The target is the ribonuclease P protein component from an Acidobacteriota bacterium.

Target sequence: MHGDEPYPLKPQGLPSNHRVRKRRDFERAYEEGKKVVTSEFALFARPNGLVHSRIGITTTRKLGTAVTRNKARRLVREAYRRHRNQIPTGFDFVFVVRSPLLDQKPSGLASILMAAAHQASQETVTA

Starting minibinder sequence: EEEYDEGDLTPLEEAIAYFYILAHQLIQAQKYGLPLSSSARQRALRRLRGYYEQIKAFDAEKGARAFRIYRRVLRLVQ

Predicted complex (target, then binder):
């Protein structure tokens, strides 16, 4: 059933320019970023000068097998993707996964990630 | 040599990331007076030194930057 084939103009996942892709940008986030450490992950947030935020997700080999590490990255990426409209823009957000993340339900992880991203992107408020 | 977000830390990246995580945690513990047992603090300081040494061995400029933070942590936590 094809007349004119409209095709989706919007990608489903995160486009590649919304991901931190270069080793030096991960390293700058570690060294310069504001840090929020939870039991599930450490989050580093660094202003990036772009109109959108980017996500980077890293694991250690100590986390487990390659299958386990890939699952951990997917869980974080999905939580971020699903809620990106609520996450501050203009930051590189780099996550270093910690093992308790693997015990979290998707909704719990999303709440933790959202709170951490907001905290890491905030300036100190003068009151 | 660009890597995409496949996400496994290289040995250098692991040392850098965990160095700054541990330094942050030690500074926060001191800043807010949060209890760490003396043994937990000593273990964290040994790990912090270990990561610093790895960074220095891989990259002199990153090592020098990490050294400044390492010395500050030592002075703060006594």
């Amino acid at each position: 059933m094809h007349g004119d084939e409209p095709y989706p103009l919007k990608p489903q996942g995160l486009p590649s320019n919304h991901r931190v892709r270069k080793r030096r940008d991960f390293e700058r986030a570690y060294e310069e970023g504001k840090k929020v450490v939870t039991s599930e992950f450490a989050l580093f947030a660094r202003p990036n000068g772009l109109v959108h935020s980017r996500i980077g997700i890293t694991t250690t080999r100590k986390l487990g097998t390659a299958v386990t590490r890939n699952k951990a990255r997917r869980l974080v990426r999905e939580a971020y993707r699903r809620h990106r409209n609520q996450i501050p823009t203009g930051f590189d957000f780099v996550f270093v996964v910690r093992s308790p993340l693997l015990d979290q339900k998707p909704s719990g992880l999303a709440s933790i990630l959202m709170a951490a991203a907001h905290q890491a992107s905030q300036e100190t408020v003068t009151a | 040599e660009e890597e995409y977000d496949e996400g496994d830390l290289t040995p250098l990246e692991e040392a850098i990331a965990y160095f700054y995580i541990l330094a942050h945690q030690l500074i926060q513990a001191q800043k807010y007076g949060l209890p760490l047992s003396s043994s937990a603090r000593q273990r964290a300081l040994r790990r912090l030194r270990g990561y610093y040494e790895q960074i220095k061995a891989f990259d002199a400029e990153k090592g020098a930057r990490a050294f400044r933070i390492y010395r500050r942590v030592l002075r703060l936590v006594q």

All the complexes described here were modeled, and the binding outcomes drawn from them are predictions rather than measurements.

The first design, L9M, appeared beneficial to predicted binding. In the binder's N-terminal loop, L9 had rested against target T58 and T59, with a backbone hydrogen bond to T59. Methionine kept all of this and also reached target T60 and V96, probably because its longer, flexible chain fitted the surface more fully. Nearer the terminus, binder E3 gained a salt bridge and Y4 a backbone hydrogen bond, both with target R21. This design became the parent.

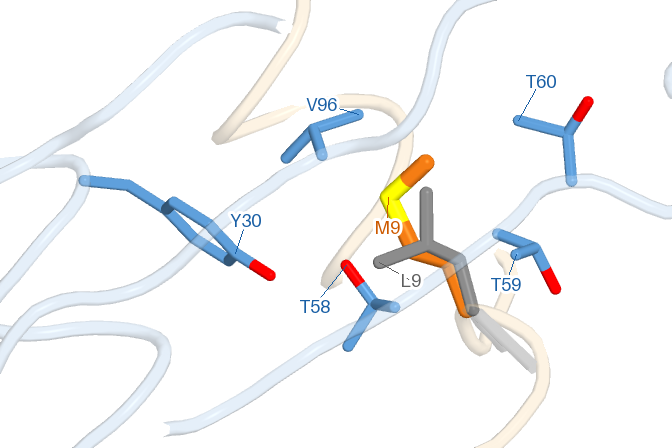
L9M beside target Y30, T58, T59, T60 and V96, with the old side chain gray, the new one orange and target residues blue. Throughout, dashed lines are the polar contacts of just the one model drawn; the text goes by what most predictions agree on, which may be fewer bonds.

The variant with L12E and I16N was judged detrimental to modeled binding. Both replacements lay in the binder's first helix. Position 12 was marginal before and after, but I16 had sat against target E27 and Y30, which asparagine only grazed. Binder K62 also lost its salt bridge to target E31. Losing hydrophobic cover at 16 was the likelier cause, though the pair was not separated, and the parent stayed.

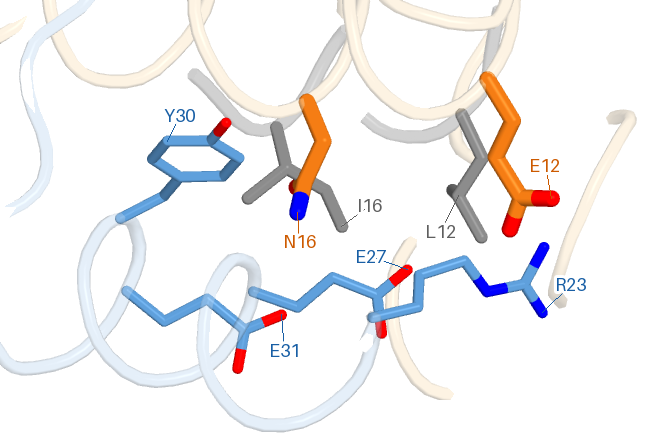
L12E and I16N with target R23, E27, Y30 and E31.

The model suggested that E1D did not affect recognition of the target. Neither acid held a lasting contact from the very tip of the binder, so shortening the side chain had little to alter. The parent was kept.

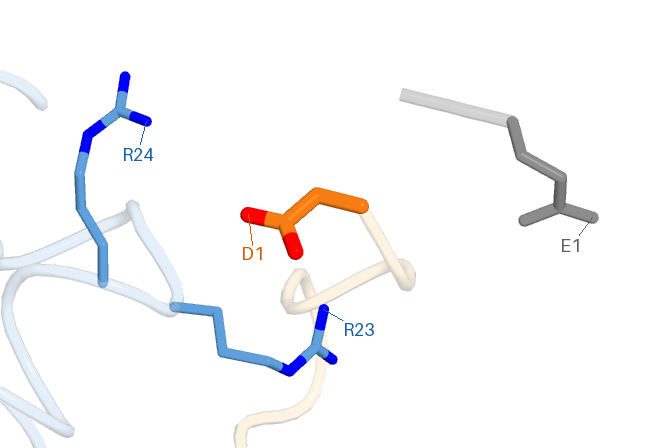
E1D near target R23 and R24, with the old binder laid onto the new pose.

With F67E, the binder was predicted to bind no differently. This position in its third helix did not engage the target as either phenylalanine or glutamate, which presumably let so drastic a chemical change pass. It was not carried forward.

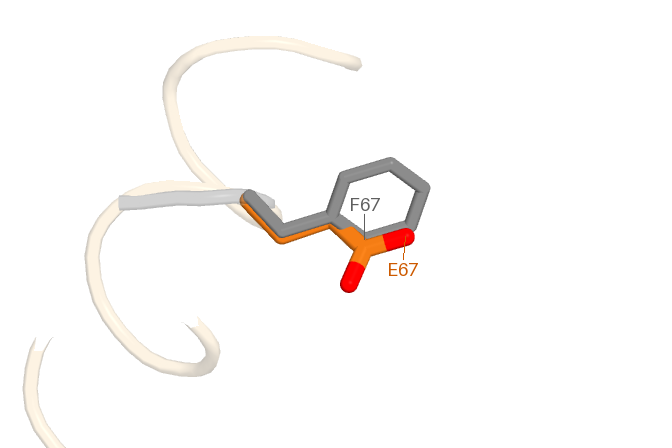
F67E, with no target residue close enough to be drawn.

The computed verdict on D8N with E14R was reduced binding. Binder D8, in the loop, had hydrogen-bonded to target T59 and formed salt bridges with target R69 and R73. Neutral asparagine gave these up and only brushed the site. In the first helix, E14 had skimmed target T60, and arginine found no stable partner. Both replacements made the binder more positive beside a basic surface, and I would suspect the lost D8 bridges most. Neither was kept.

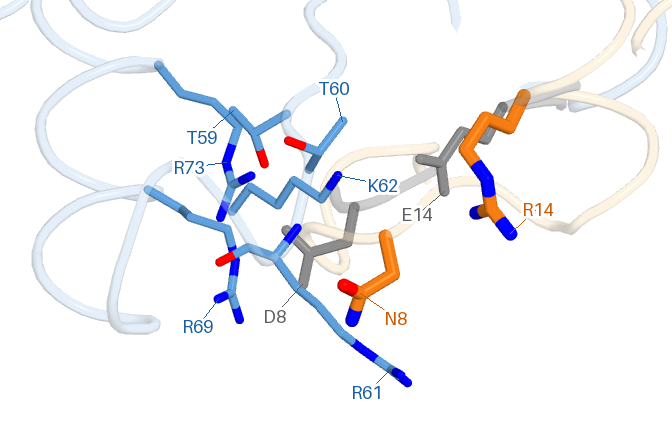
D8N and E14R with target T59, T60, R61, K62, R69 and R73.

Together, E1D and Y4K strengthened predicted binding. Binder Y4 had lain against target K22, R23 and F26. Lysine retained the R23 and F26 contacts and the backbone bond to target R21, and added a hydrogen bond to target T58. Around it, binder D1 now formed a salt bridge with target R24, E3 formed one with target K22, and E2 bonded to the backbone of target R23. Since E1D alone had been neutral, Y4K probably drove the gain by reseating the terminus, although it may have needed the aspartate. Both entered the new parent.

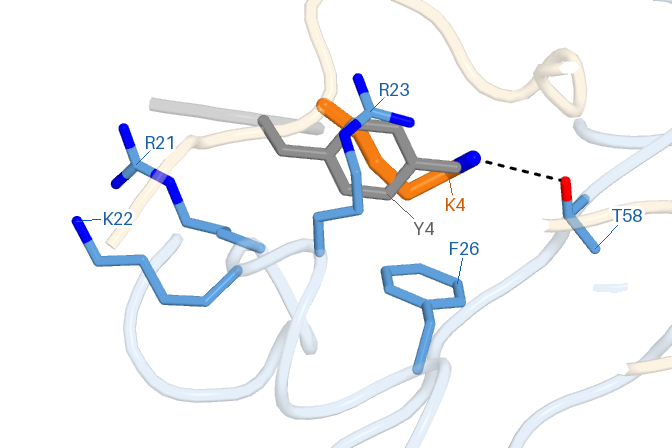
Y4K with target R21, K22, R23, F26 and T58.

E2L with Y18F appeared inconsequential for modeled binding. Leucine gave up the salt bridge from binder E2 to target R23 but preserved the backbone hydrogen bond, while phenylalanine in the first helix settled closer to target T60 than tyrosine had. Either the effects were small or they canceled, and the parent stood.

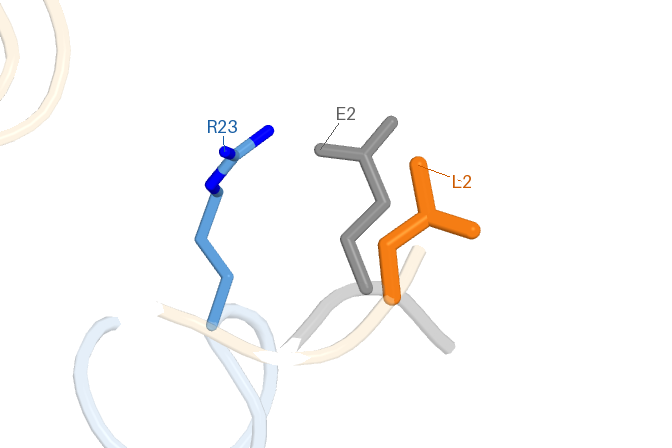
E2L beside target R23.

The design carrying T10N and I16L was judged beneficial to predicted binding. At the end of the binder's loop, asparagine made fuller contact with target R23 than threonine had. Leucine at 16 lay against target E27 and E31, where isoleucine had met E27 and Y30. Binder E13 also gained a hydrogen bond to target T58, and binder K62 regained its salt bridge with target E31. The first helix may have seated better, but neither replacement could be credited alone. This became the parent.

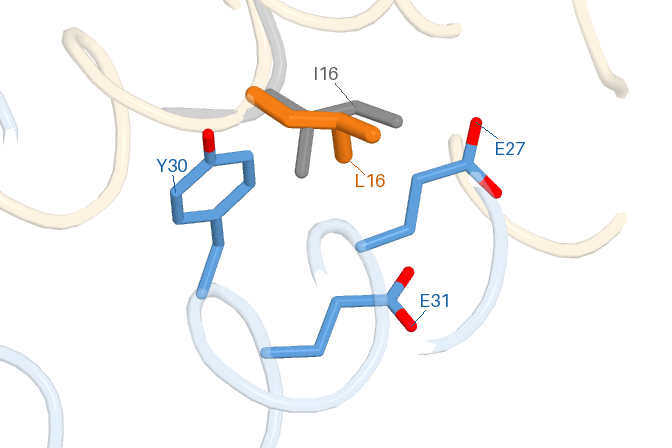
I16L with target E27, Y30 and E31.

The model suggested that Y18F alone left recognition unchanged. Binder Y18 had only skirted target T60 and V96, and removing its hydroxyl again brought the ring against T60 without evident benefit. That implied the earlier E2L had been roughly neutral too. Tyrosine stayed.

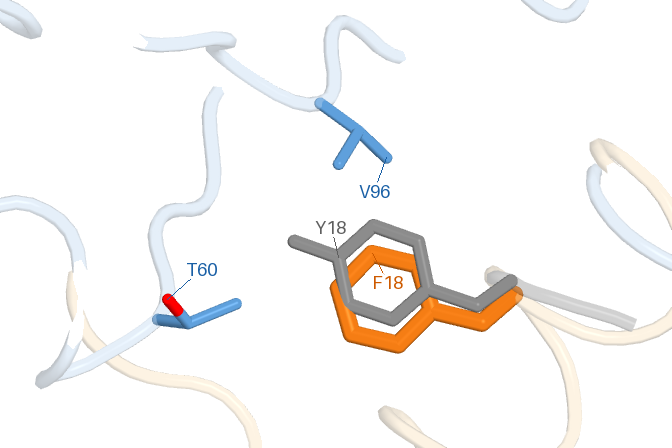
Y18F with target T60 and V96.

E6D was expected to make the binder bind neither better nor worse. In the loop, E6 had hydrogen-bonded to target R73 through its backbone. Aspartate instead bonded to the backbone of target I57 and formed a salt bridge with target R77, while binder K4, G7 and E13 lost their hydrogen bonds to target T58. This looked like an even trade, and the parent was retained.

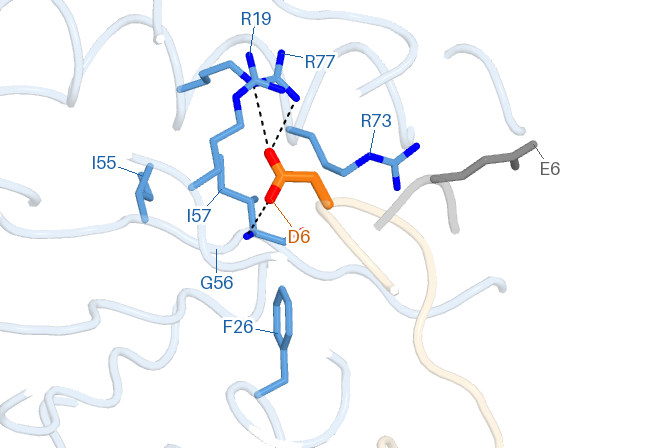
E6D among target F26, I57, R73, R77 and their neighbors, with the old binder laid onto the new pose.

For L16F, the predicted verdict was reduced binding. Leucine had fitted against target E27 and E31, whereas phenylalanine made only glancing contact with those residues and target Y30. The rigid ring was probably too bulky to nestle against this target helix, so hydrophobicity alone was not enough. Leucine remained.

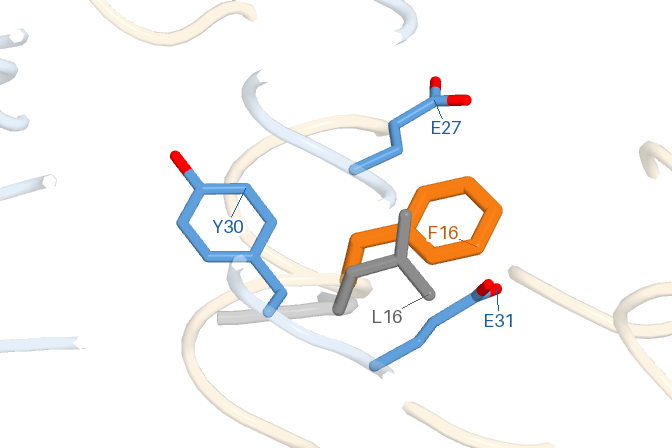
L16F with target E27, Y30 and E31.

G7S left computed binding as it was. The backbone of binder G7 had hydrogen-bonded to target T58 and T59, and serine merely brushed T58. Binder E6 picked up contact with target I57, but the contacts did not really explain why the lost bonds cost so little. The parent was unchanged.

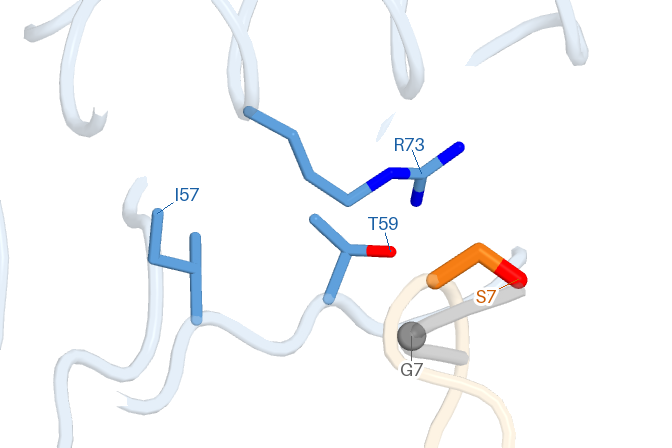
G7S near target I57, T59 and R73.

E13Q with A17V appeared detrimental to predicted binding. From the first helix, binder E13 had formed a salt bridge with target R23 and hydrogen bonds with target Y30 and T58. Glutamine lost these, simply resting against target E27 and Y30. Valine kept alanine's contact with target Y30 and added target V96. The missing charge, crowding at 17, or both could have been responsible, and the pair was dropped.

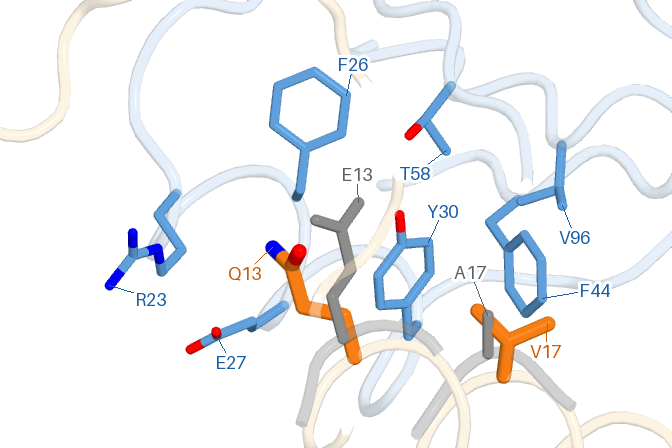
E13Q and A17V with target R23, F26, E27, Y30, F44, T58 and V96.

The E6I variant was judged inconsequential for modeled binding. Isoleucine made no sustained contact, and the backbone bond from this loop position to target R73 disappeared. Taken with E6D, this suggested that the side chain at 6 mattered little. The parent stayed.

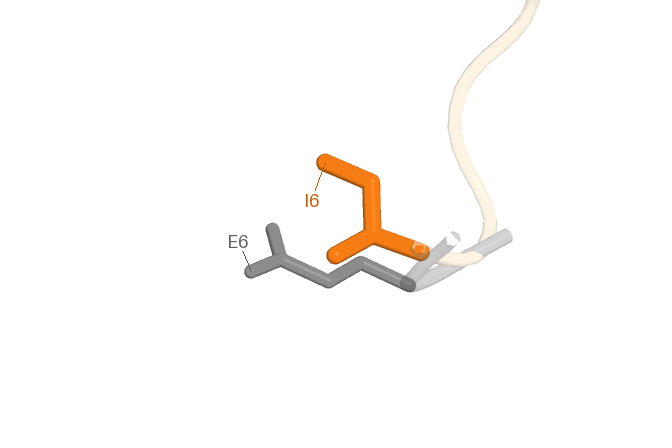
E6I, with no target residue near enough to be drawn.

The model suggested that N10M with A17L hindered recognition. Methionine touched target R23 as asparagine had, and leucine extended beyond target Y30 to F44 and V96. Yet binder G7 and D8 lost hydrogen bonds to target T58 and T59, respectively. As perhaps with valine, extra bulk at 17 may have disturbed the seating of helix and loop, although neither larger residue was tested alone. Both replacements were discarded.

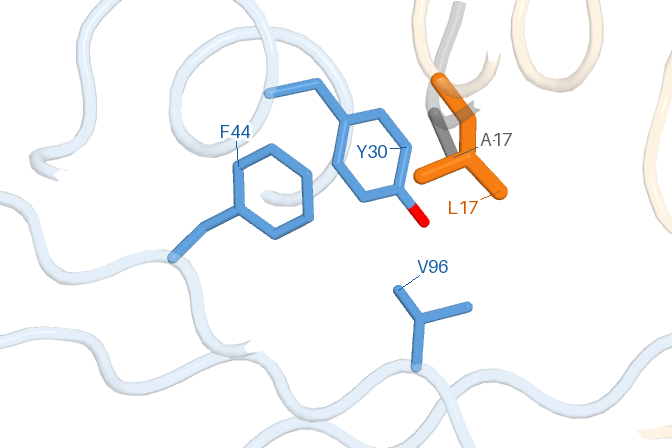
A17L against target Y30, F44 and V96.

L12F with R65H was predicted to make no difference to binding. Phenylalanine, like leucine, scarcely reached target E27, and histidine in the binder's third helix leaned on target E31 as arginine had. With those contacts essentially preserved, both positions seemed tolerant. Neither replacement was adopted.

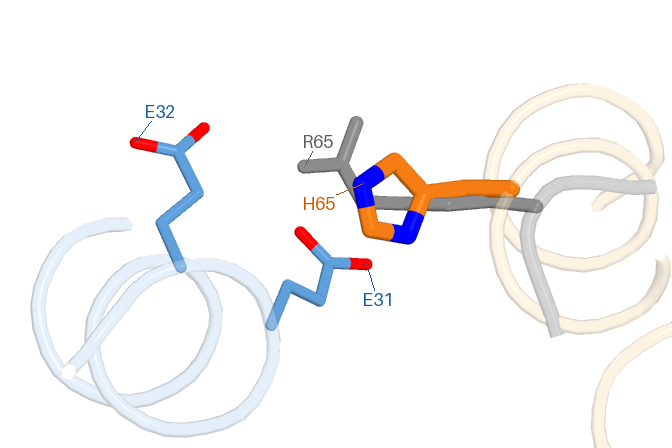
R65H beside target E31 and E32.

The modeled verdict on G7L with K62P was reduced binding. Leucine met target R73 and kept the backbone bond to target T58, but lost the one to T59. Proline removed the salt bridges from binder K62 to target E27 and E31, and could also have distorted the third helix. Because serine had shed the T59 bond harmlessly, proline was the stronger suspect, though leucine's bulk could not be excluded. The parent stood.

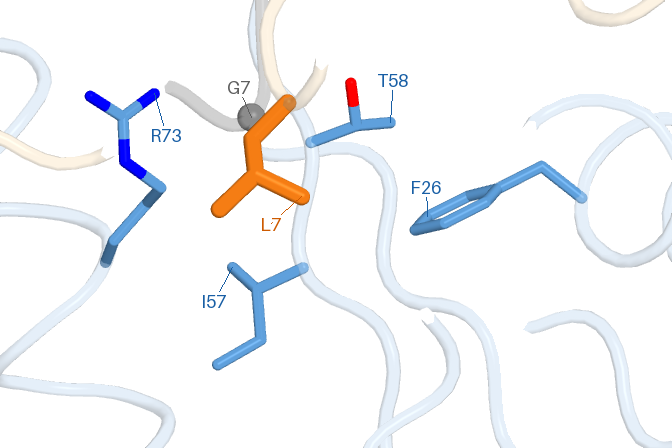
G7L with target F26, I57, T58 and R73.

K4F with H24Q greatly weakened predicted binding. Phenylalanine still lay against target R23 and F26 but lost lysine's hydrogen bonds to target R21 and T58. The salt bridges from binder D1, E2 and E3 to target R24, R23 and R21 went too. In the first helix, glutamine kept histidine's contact with target K35 and added a bond to its backbone. The damage therefore seemed to center on the terminus, consistent with lysine having outdone another aromatic, tyrosine, although H24Q was not isolated. The pair was not kept.

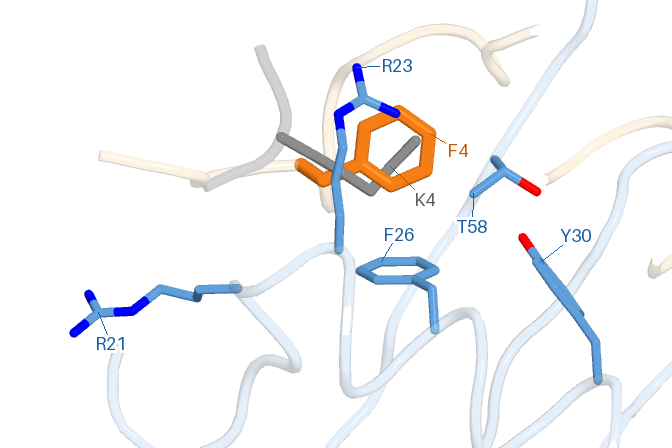
K4F with target R21, R23, F26, Y30 and T58.

The best design thus carried E1D, Y4K, L9M, T10N and I16L. It was predicted to bind far better than the start, with a confidently modeled interface.

Final sequence: DEEKDEGDMNPLEEALAYFYILAHQLIQAQKYGLPLSSSARQRALRRLRGYYEQIKAFDAEKGARAFRIYRRVLRLVQ

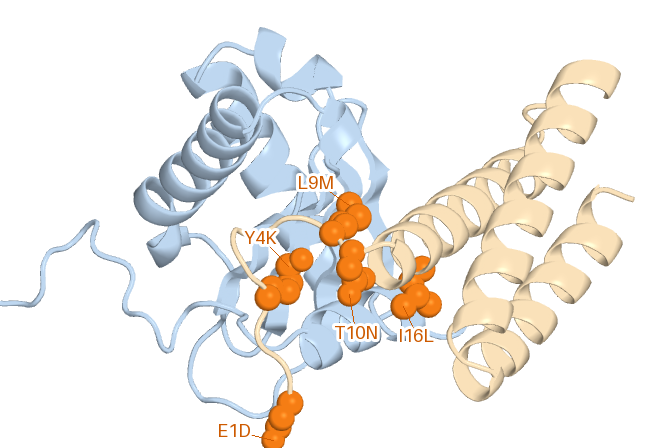
The final complex, with the target pale blue, the binder pale orange and side chains that differ from the start as orange spheres.

For this target, the predictions favored an extended, acidic binder loop followed by a closely fitted helix. In the loop, they favored methionine at 9 against target T58, T59 and V96 and, from paired replacements, lysine at 4 reaching target T58 and aspartate at 8 facing target R69 and R73. Acids at 1 to 3 met the target's basic R21 to R24 stretch, though not every salt bridge was needed. Along the helix, the preferred combination was asparagine at 10 and glutamate at 13 by target R23, leucine at 16, and a small alanine at 17 against target Y30. Binder Y20 and I21 covered target Y30 and the hydrophobic strand surface around F44 but were never varied, while binder K62 complemented target E27 and E31. Positions 6, 12, 18, 65 and 67 offered latitude. The clearest thing to avoid was phenylalanine at 16. Paired designs also argued against an aromatic at 4, asparagine at 16, neutralizing 8 or 13, enlarging 17 and placing proline at 62.